Editing a nanobody against a bacterial nucleotidyl transferase domain protein

The target was a bacterial polymerase nucleotidyl transferase domain-containing protein.

Target sequence: MKITKDKNLKIFIDQLRKHFGRNLKKIILFGSRARGDYTDDSDYDFILIFDEVTPQIKNKLDGLCLEMLLEHEMVISDFALTEEDLERKRYEPFIMNAKREGVLL

Starting nanobody, numbered sequentially along the chain: QVQLAETGGGLVQPGGARTLSCAASESPLSGYSVGWYRQAPGKPRELVAEIFIVGNTFYGDSLKGRFTISRDNAANTVNLQMNNLAPEDTALYYCNALRYVDGERGEYWGQGTQVTVSS

This is the structural model for those sequences.
């Protein structure tokens, strides 16, 4: 639907898979872009689930998000978590919002 | 259509240095993200370094700061400077140019240049 026609979202997903491979287990879009009530200026909110979250993974992700901003004007707000983090944080509002409205990509 | 040509490979002694060059015909490389990849026999191809369209760079985990990627837009090349080479760096090195058109991957590969570090 609208998500499948979002060119920048497609590029970001492709870049995530290219750079993280099997270490990246889930890509969850949430917030206004998932609900459909966004504006052109709205951030893309992601929960990204990895096997492990190391400083190297975070640095790589930061660089990728910067590339998306500079090249494609896509503003990304992301949470890099493990499955253990997701369970531990299960009652935090952003996790509860993502469970309610999130789109698994 | 982009055609890529890698040069600069060859035999090198341990601890030595090499600069690989990726040159393009028919299109400016400044419009592409350019990556250097390598593949040793029996191993999967791996990303060594990448320089994005806007100039920020990425390096593979095992390089320990020994490699530097850079663009030369006047020469229409992307170069990989490799220092302190070791036998484990022996591989066929490939250049890759990538951009997206309407969200779809447009990707081109060179034929590769061999770097051999004597043991």
């Amino acid at each position: 639907m609208k998500i499948t026609k979002d060119k920048n979202l497609k590029i970001f997903i492709d870049q995530l898979r290219k750079h993280f491979g099997r270490n990246l287990k889930k890509i969850i879009l949430f917030g206004s872009r998932a609900r459909g009530d966004y504006t052109d200026d709205s951030d893309y909110d992601f929960i990204l689930i990895f096997d492990e979250v190391t400083p190297q993974i975070k640095n790589k992700l930061d660089g990728l998000c910067l590339e998306m901003l500079l090249e494609h004007e896509m503003v990304i707000s992301d949470f890099a978590l493990t499955e253990e983090d997701l369970e531990r944080k299960r009652y935090e509002p952003f996790i509860m919002n993502a469970k309610r409205e999130g789109v698994l990509l | 259509q982009v055609q890529l040509a890698e040069t600069g490979g060859g035999l090198v002694q341990p601890g030595g240095a090499r600069t690989l060059s990726c040159a393009a015909s028919e299109s400016p490389l400044s419009g592409y993200s350019v990556g250097w990849y390598r593949q040793a026999p029996g191993k999967p191809r791996e990303l060594v370094a990448e320089i994005f369209i806007v100039g920020n760079t990425f390096y593979g985990d095992s390089l320990k700061g020994r490699f530097t990627i850079s663009r030369d837009n006047a020469a229409n090349t992307v170069n990989l400077q490799m220092n302190n080479l070791a036998p484990e760096d022996t591989a066929l090195y490939y250049c890759n140019a990538l951009r997206y058109v309407d969200g779809e991957r447009g990707e081109y590969w060179g034929q590769g240049t061999q770097v051999t570090v004597s043991s």

Every structure and outcome here came from computed predictions of the interface, not from measurements.

Step 1. F58H+L98N was predicted to bind far worse than the starting design. The binder's Phe58, in CDR2, had rested against target His19 and Lys60, while Leu98 in CDR3 only grazed target Gln15 and Lys18. The variant could not be placed reliably on the target, and the effects of the two edits could not be separated.

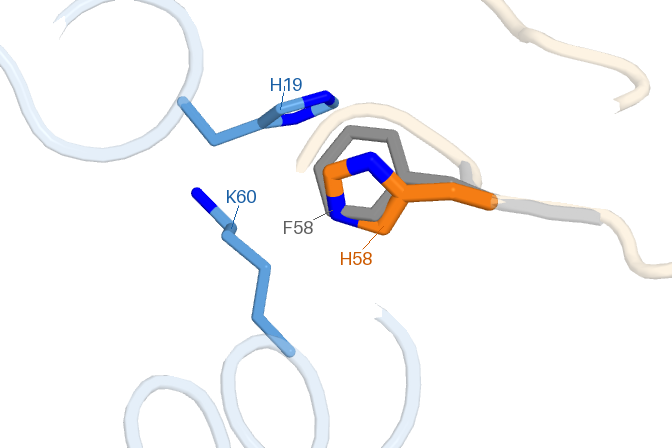
F58H laid onto the earlier pose, with the old side chain in gray, the new one in orange, and target His19 and Lys60 in blue. In every panel, a dashed line is a polar contact in that particular model; the description keeps to bonds found in a majority of the models.

Step 2. F58Y made a much poorer predicted binder. Tyrosine added only a hydroxyl to the ring beside target His19 and Lys60, yet no dependable pose emerged. The extra polar group may have been hard to accommodate in this particular sequence.

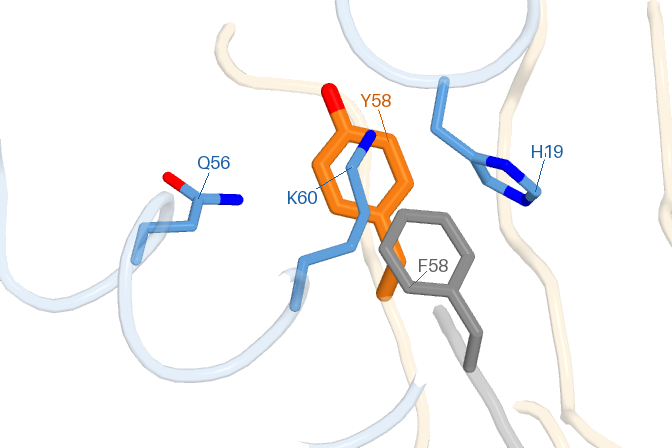
F58Y with target His19, Gln56 and Lys60.

Step 3. S33L, in CDR1, was predicted to bind better and became the best design so far. Serine had hardly reached target Glu67, whereas leucine lay against target Lys18, plausibly because lysine's long hydrocarbon stem suits a nonpolar neighbour. The binder's framework Tyr37 gained a hydrogen bond to that lysine, and its Glu50 switched salt-bridge partners from target Lys18 to Lys60. Binder Phe52 took over from Phe58 against target His19, and binder Glu104 lost its salt bridge to target Lys10.

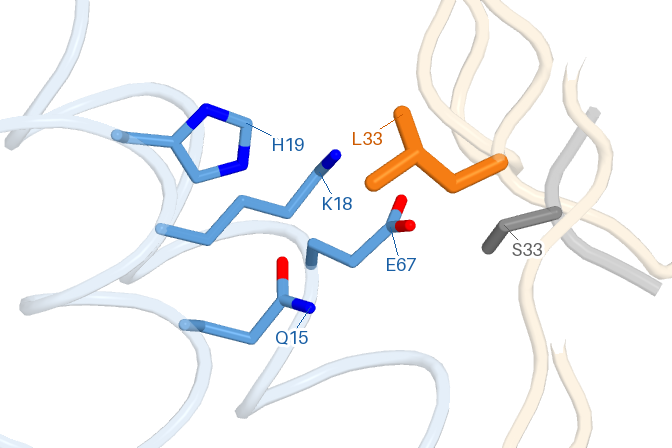
S33L with target Gln15, Lys18, His19 and Glu67.

Step 4. D102E, in CDR3, left the design less likely to bind, by the model. The longer acid kept the salt bridge to target Lys7 and added packing there, and binder Glu104 paired with target Lys10 again. However, binder Leu33 came away from target Lys18, and binder Val54 from target Leu66, losses that may have outweighed the gains.

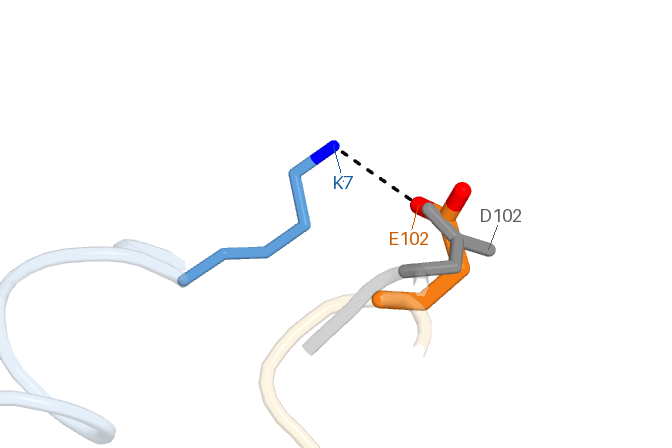
D102E with target Lys7.

Step 5. F58W was predicted to bind much worse. Phenylalanine had spanned target Asn59 and Lys60, but tryptophan kept only the lysine. Target Lys18 also lost its contact with binder Leu33 and paired with binder Glu50 again, suggesting that the bulkier ring disturbed the surrounding fit.

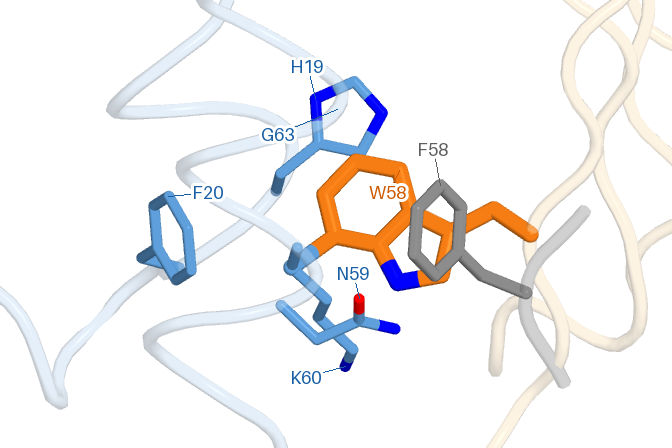
F58W with target His19, Phe20, Asn59, Lys60 and Gly63.

Step 6. I53R, in CDR2, gave a poorer predicted binder. Isoleucine had sat against target Glu67 and Glu71, with a backbone hydrogen bond to the former. Arginine lost that bond and only brushed target Glu71, while binder Val54 and Leu33 lost their packing against target Glu67 and Lys18, respectively. Shape apparently mattered more at this acidic patch than an opposite charge.

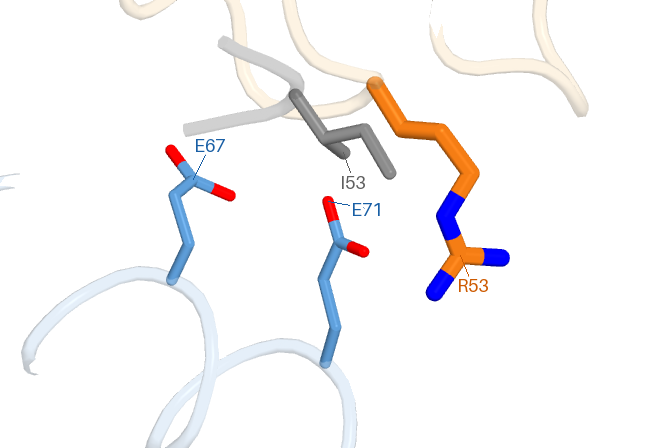
I53R with target Glu67 and Glu71.

Step 7. With I53K+Y100L, the nanobody was far less likely to bind, by the model. Tyr100 in CDR3 had covered target Ile11, Asp14 and Gln15, hydrogen bonding to the latter two. Leucine offered neither its ring nor its hydroxyl, and lysine replaced a well-packed isoleucine. No reliable pose was found, and either edit could have been responsible.

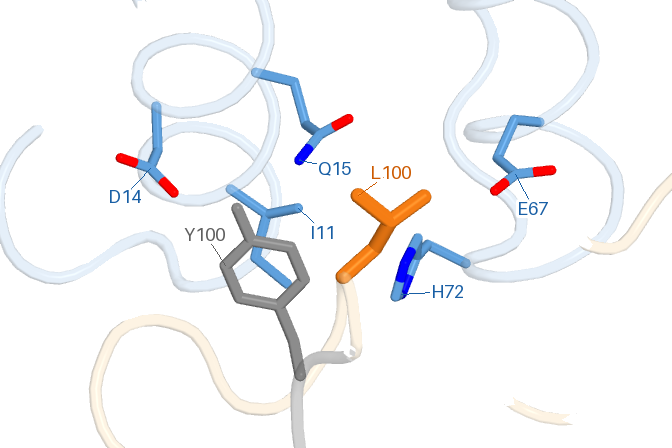
Y100L laid onto the earlier pose, with target residues including Ile11, Asp14 and Gln15.

Step 8. E50Q+N96G was predicted to bind far worse. Glu50 in CDR2 had formed a hydrogen bond to target His19 and a salt bridge to target Lys60, while Asn96 in CDR3 scarcely met target Lys18. Glutamine removed the charge needed for that bridge, and glycine may have loosened the loop, but the pose was too uncertain to support either explanation.

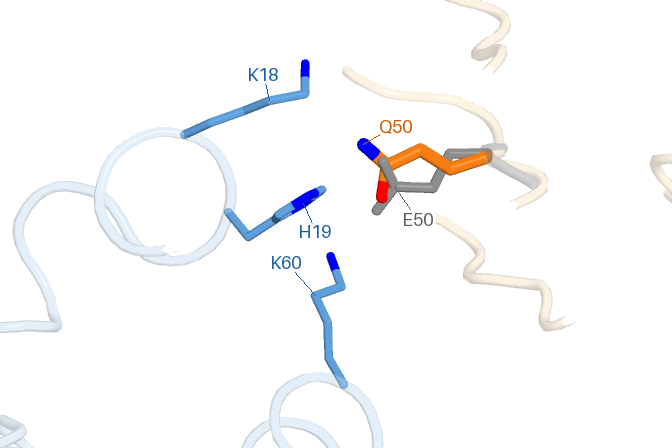
E50Q laid onto the earlier pose, with target Lys18, His19 and Lys60.

Step 9. F52Y produced a much poorer predicted binder. Phe52 in CDR2 had nestled among target His19, Gly63, Leu64 and Glu67. Such a snug site may have lacked room or a partner for a hydroxyl, although the variant gave no trustworthy pose to inspect.

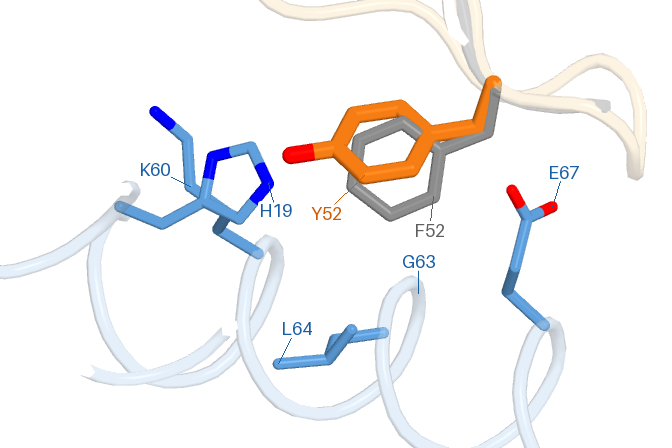
F52Y laid onto the earlier pose, with target His19, Lys60, Gly63, Leu64 and Glu67.

Step 10. I53V+G103Y was predicted to bind worse. Valine, branched near the backbone like isoleucine, preserved the packing against target Glu67 and Glu71 and the backbone hydrogen bond. Tyr103 in CDR3 settled against target Lys7 and Ile11, which glycine had only skimmed, and binder Arg105 added packing against target Asp14. These contacts did not explain the decline.

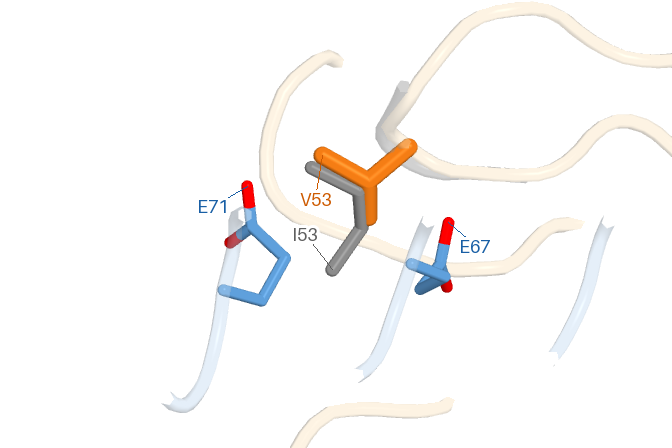
I53V with target Glu67 and Glu71.

Step 11. I53L+D102M made the design much less likely to bind, by the model. Leucine shifted the side-chain branch beside target Glu67 and Glu71, and methionine removed the charge that had paired with target Lys7. The variant found no convincing placement, and neither edit could be singled out.

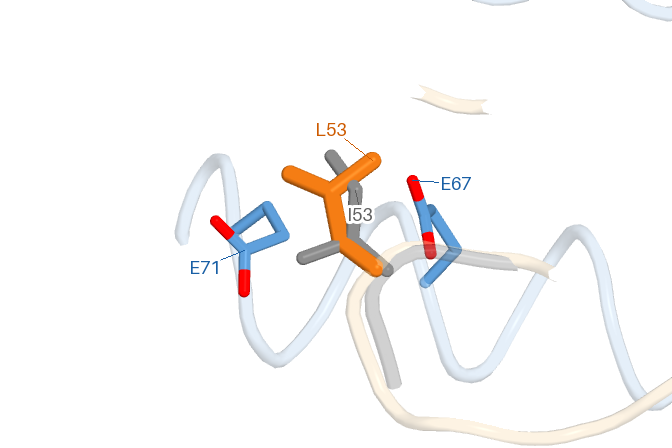
I53L with target Glu67 and Glu71.

Step 12. L33V was a far poorer predicted binder. The shorter valine made only glancing contact with target Lys18 and Glu67. Binder Tyr37 lost its hydrogen bond to target Lys18, and binder Glu50 returned to that lysine from target Lys60. Hydrophobicity alone seemed insufficient without leucine's reach.

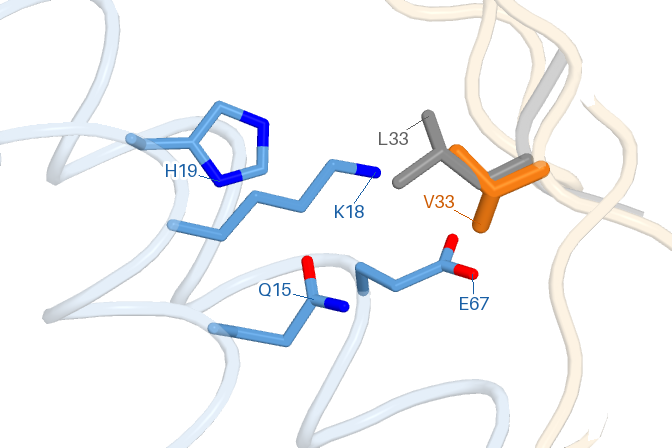
L33V with target Gln15, Lys18, His19 and Glu67.

Step 13. I53Y was predicted to bind much worse. A large aromatic ring may not have fitted where isoleucine had met target Glu67 and Glu71, but the modelled pose was too uncertain to reveal new contacts.

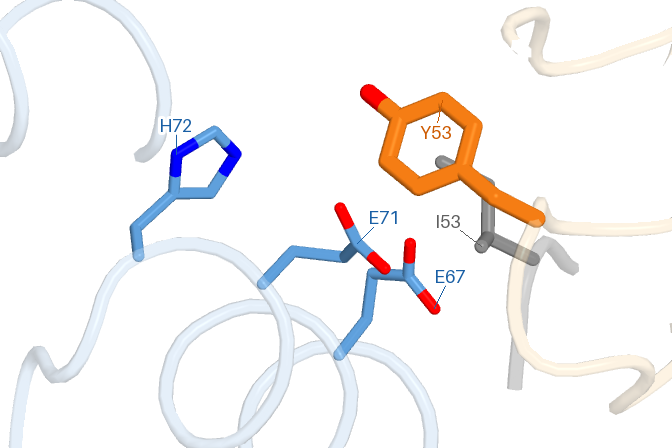
I53Y with target Glu67, Glu71 and His72.

Step 14. N56L+F58Y gave a better predicted binder, and both edits joined S33L in the best design so far. Asn56 in CDR2 had only grazed target Gly63 and Leu66. Leucine packed against that glycine, where the absence of a side chain plausibly left room on the helix. Binder Tyr58 kept the contacts with target Asn59 and Lys60, while binder Val54 lost target Leu66. F58Y had fared very poorly in step 2, so its effect probably depended on Leu33, Leu56 or both in the binder. Neither new edit was tested alone on this background.

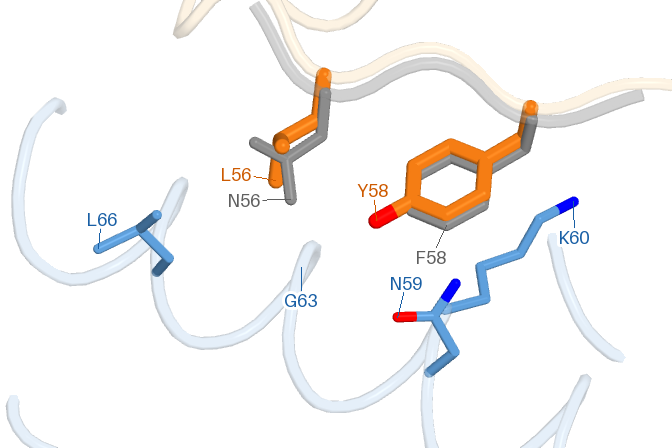
N56L+F58Y with target Asn59, Lys60, Gly63 and Leu66.

Step 15. L33S left the nanobody far less likely to bind, by the model. Serine made no consistent target contact, binder Tyr37 lost its bond to target Lys18, and binder Glu50 again swapped target Lys60 for Lys18. New packing of binder Leu56 against target Leu66, and of binder Tyr58 against target His19, did not compensate. This reversal indicated that the design still depended on its Leu33.

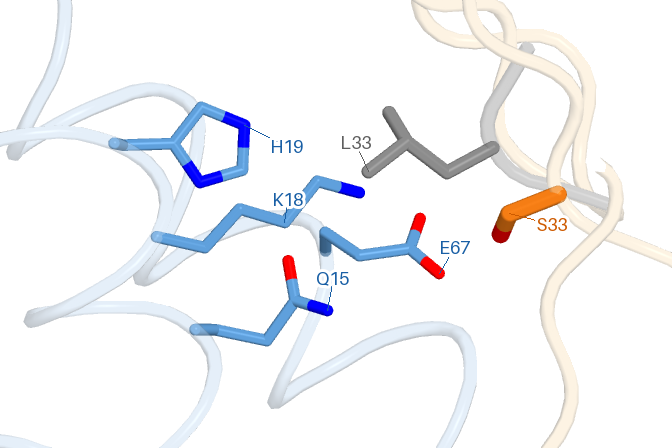
L33S with target Gln15, Lys18, His19 and Glu67.

Step 16. I53K, this time alone, was predicted to bind far worse. With lysine replacing the isoleucine against target Glu67 and Glu71, no credible pose remained. As with arginine, a flexible, positive side chain seemed a poor substitute for compact packing.

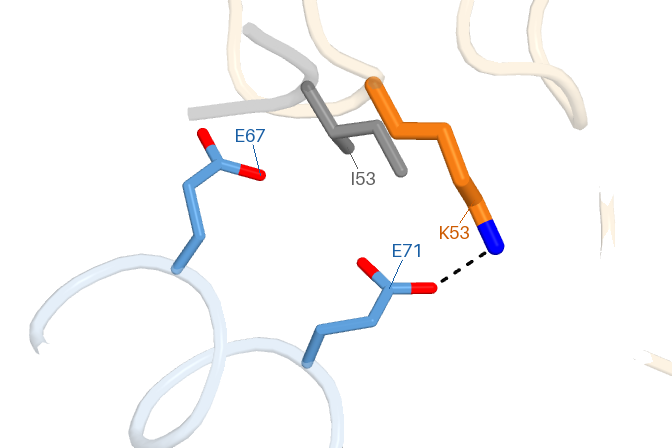
I53K with target Glu67 and Glu71.

Step 17. N96L+Y100F yielded a much poorer predicted binder. The nanobody adopted a different pose, with its Phe100 against target Arg35 and Glu101 instead of Ile11, Asp14 and Gln15. Binder Leu96 made no lasting contact, where asparagine had brushed target Lys18. Losing tyrosine's hydroxyl may have helped release the original site, but the paired edit left that uncertain.

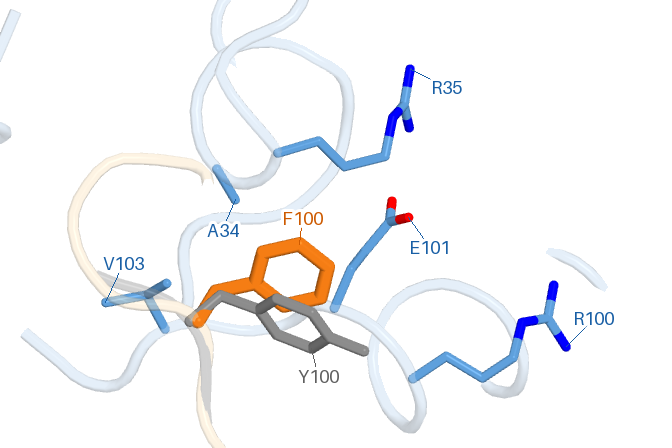
Y100F, with the old binder laid onto the new pose, and target Ala34, Arg35, Arg100, Glu101 and Val103.

The best design overall came from step 14 and carried S33L+N56L+F58Y. It was predicted to bind far better than the starting nanobody, with a confidently modelled interface.

Final sequence: QVQLAETGGGLVQPGGARTLSCAASESPLSGYLVGWYRQAPGKPRELVAEIFIVGLTYYGDSLKGRFTISRDNAANTVNLQMNNLAPEDTALYYCNALRYVDGERGEYWGQGTQVTVSS

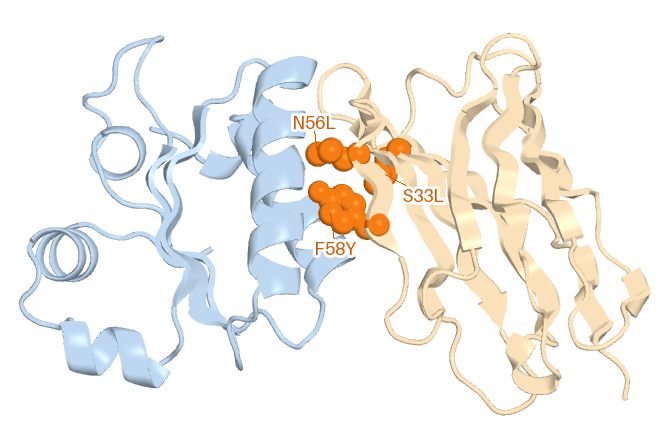
The final complex, with the target in pale blue, the binder in pale orange, and the S33L+N56L+F58Y side chains as orange spheres.

Against this target, the predictions favored a binder with leucine at position 33, long enough to reach target Lys18, and with Tyr37 hydrogen bonding to the same lysine. That arrangement went with an acidic binder Glu50 engaging target His19 and Lys60. Along the target's helical surface from Asn59 to Glu71, they favored close packing by CDR2: an unsubstituted ring at Phe52, compact branched side chains at Ile53 and Val54, and Leu56 together with Tyr58. In CDR3, the favored design kept Tyr100 for packing and hydrogen bonds at target Asp14 and Gln15, and Arg105 for a salt bridge to that aspartate.

The predictions argued against shortening binder position 33, adding a hydroxyl at 52 or placing tryptophan at 58. Every variant that replaced binder Ile53 fared worse, even those offering a positive charge to the nearby target glutamates. Changes to binder Glu50 and Tyr100 also looked risky, although each was tested only alongside another edit.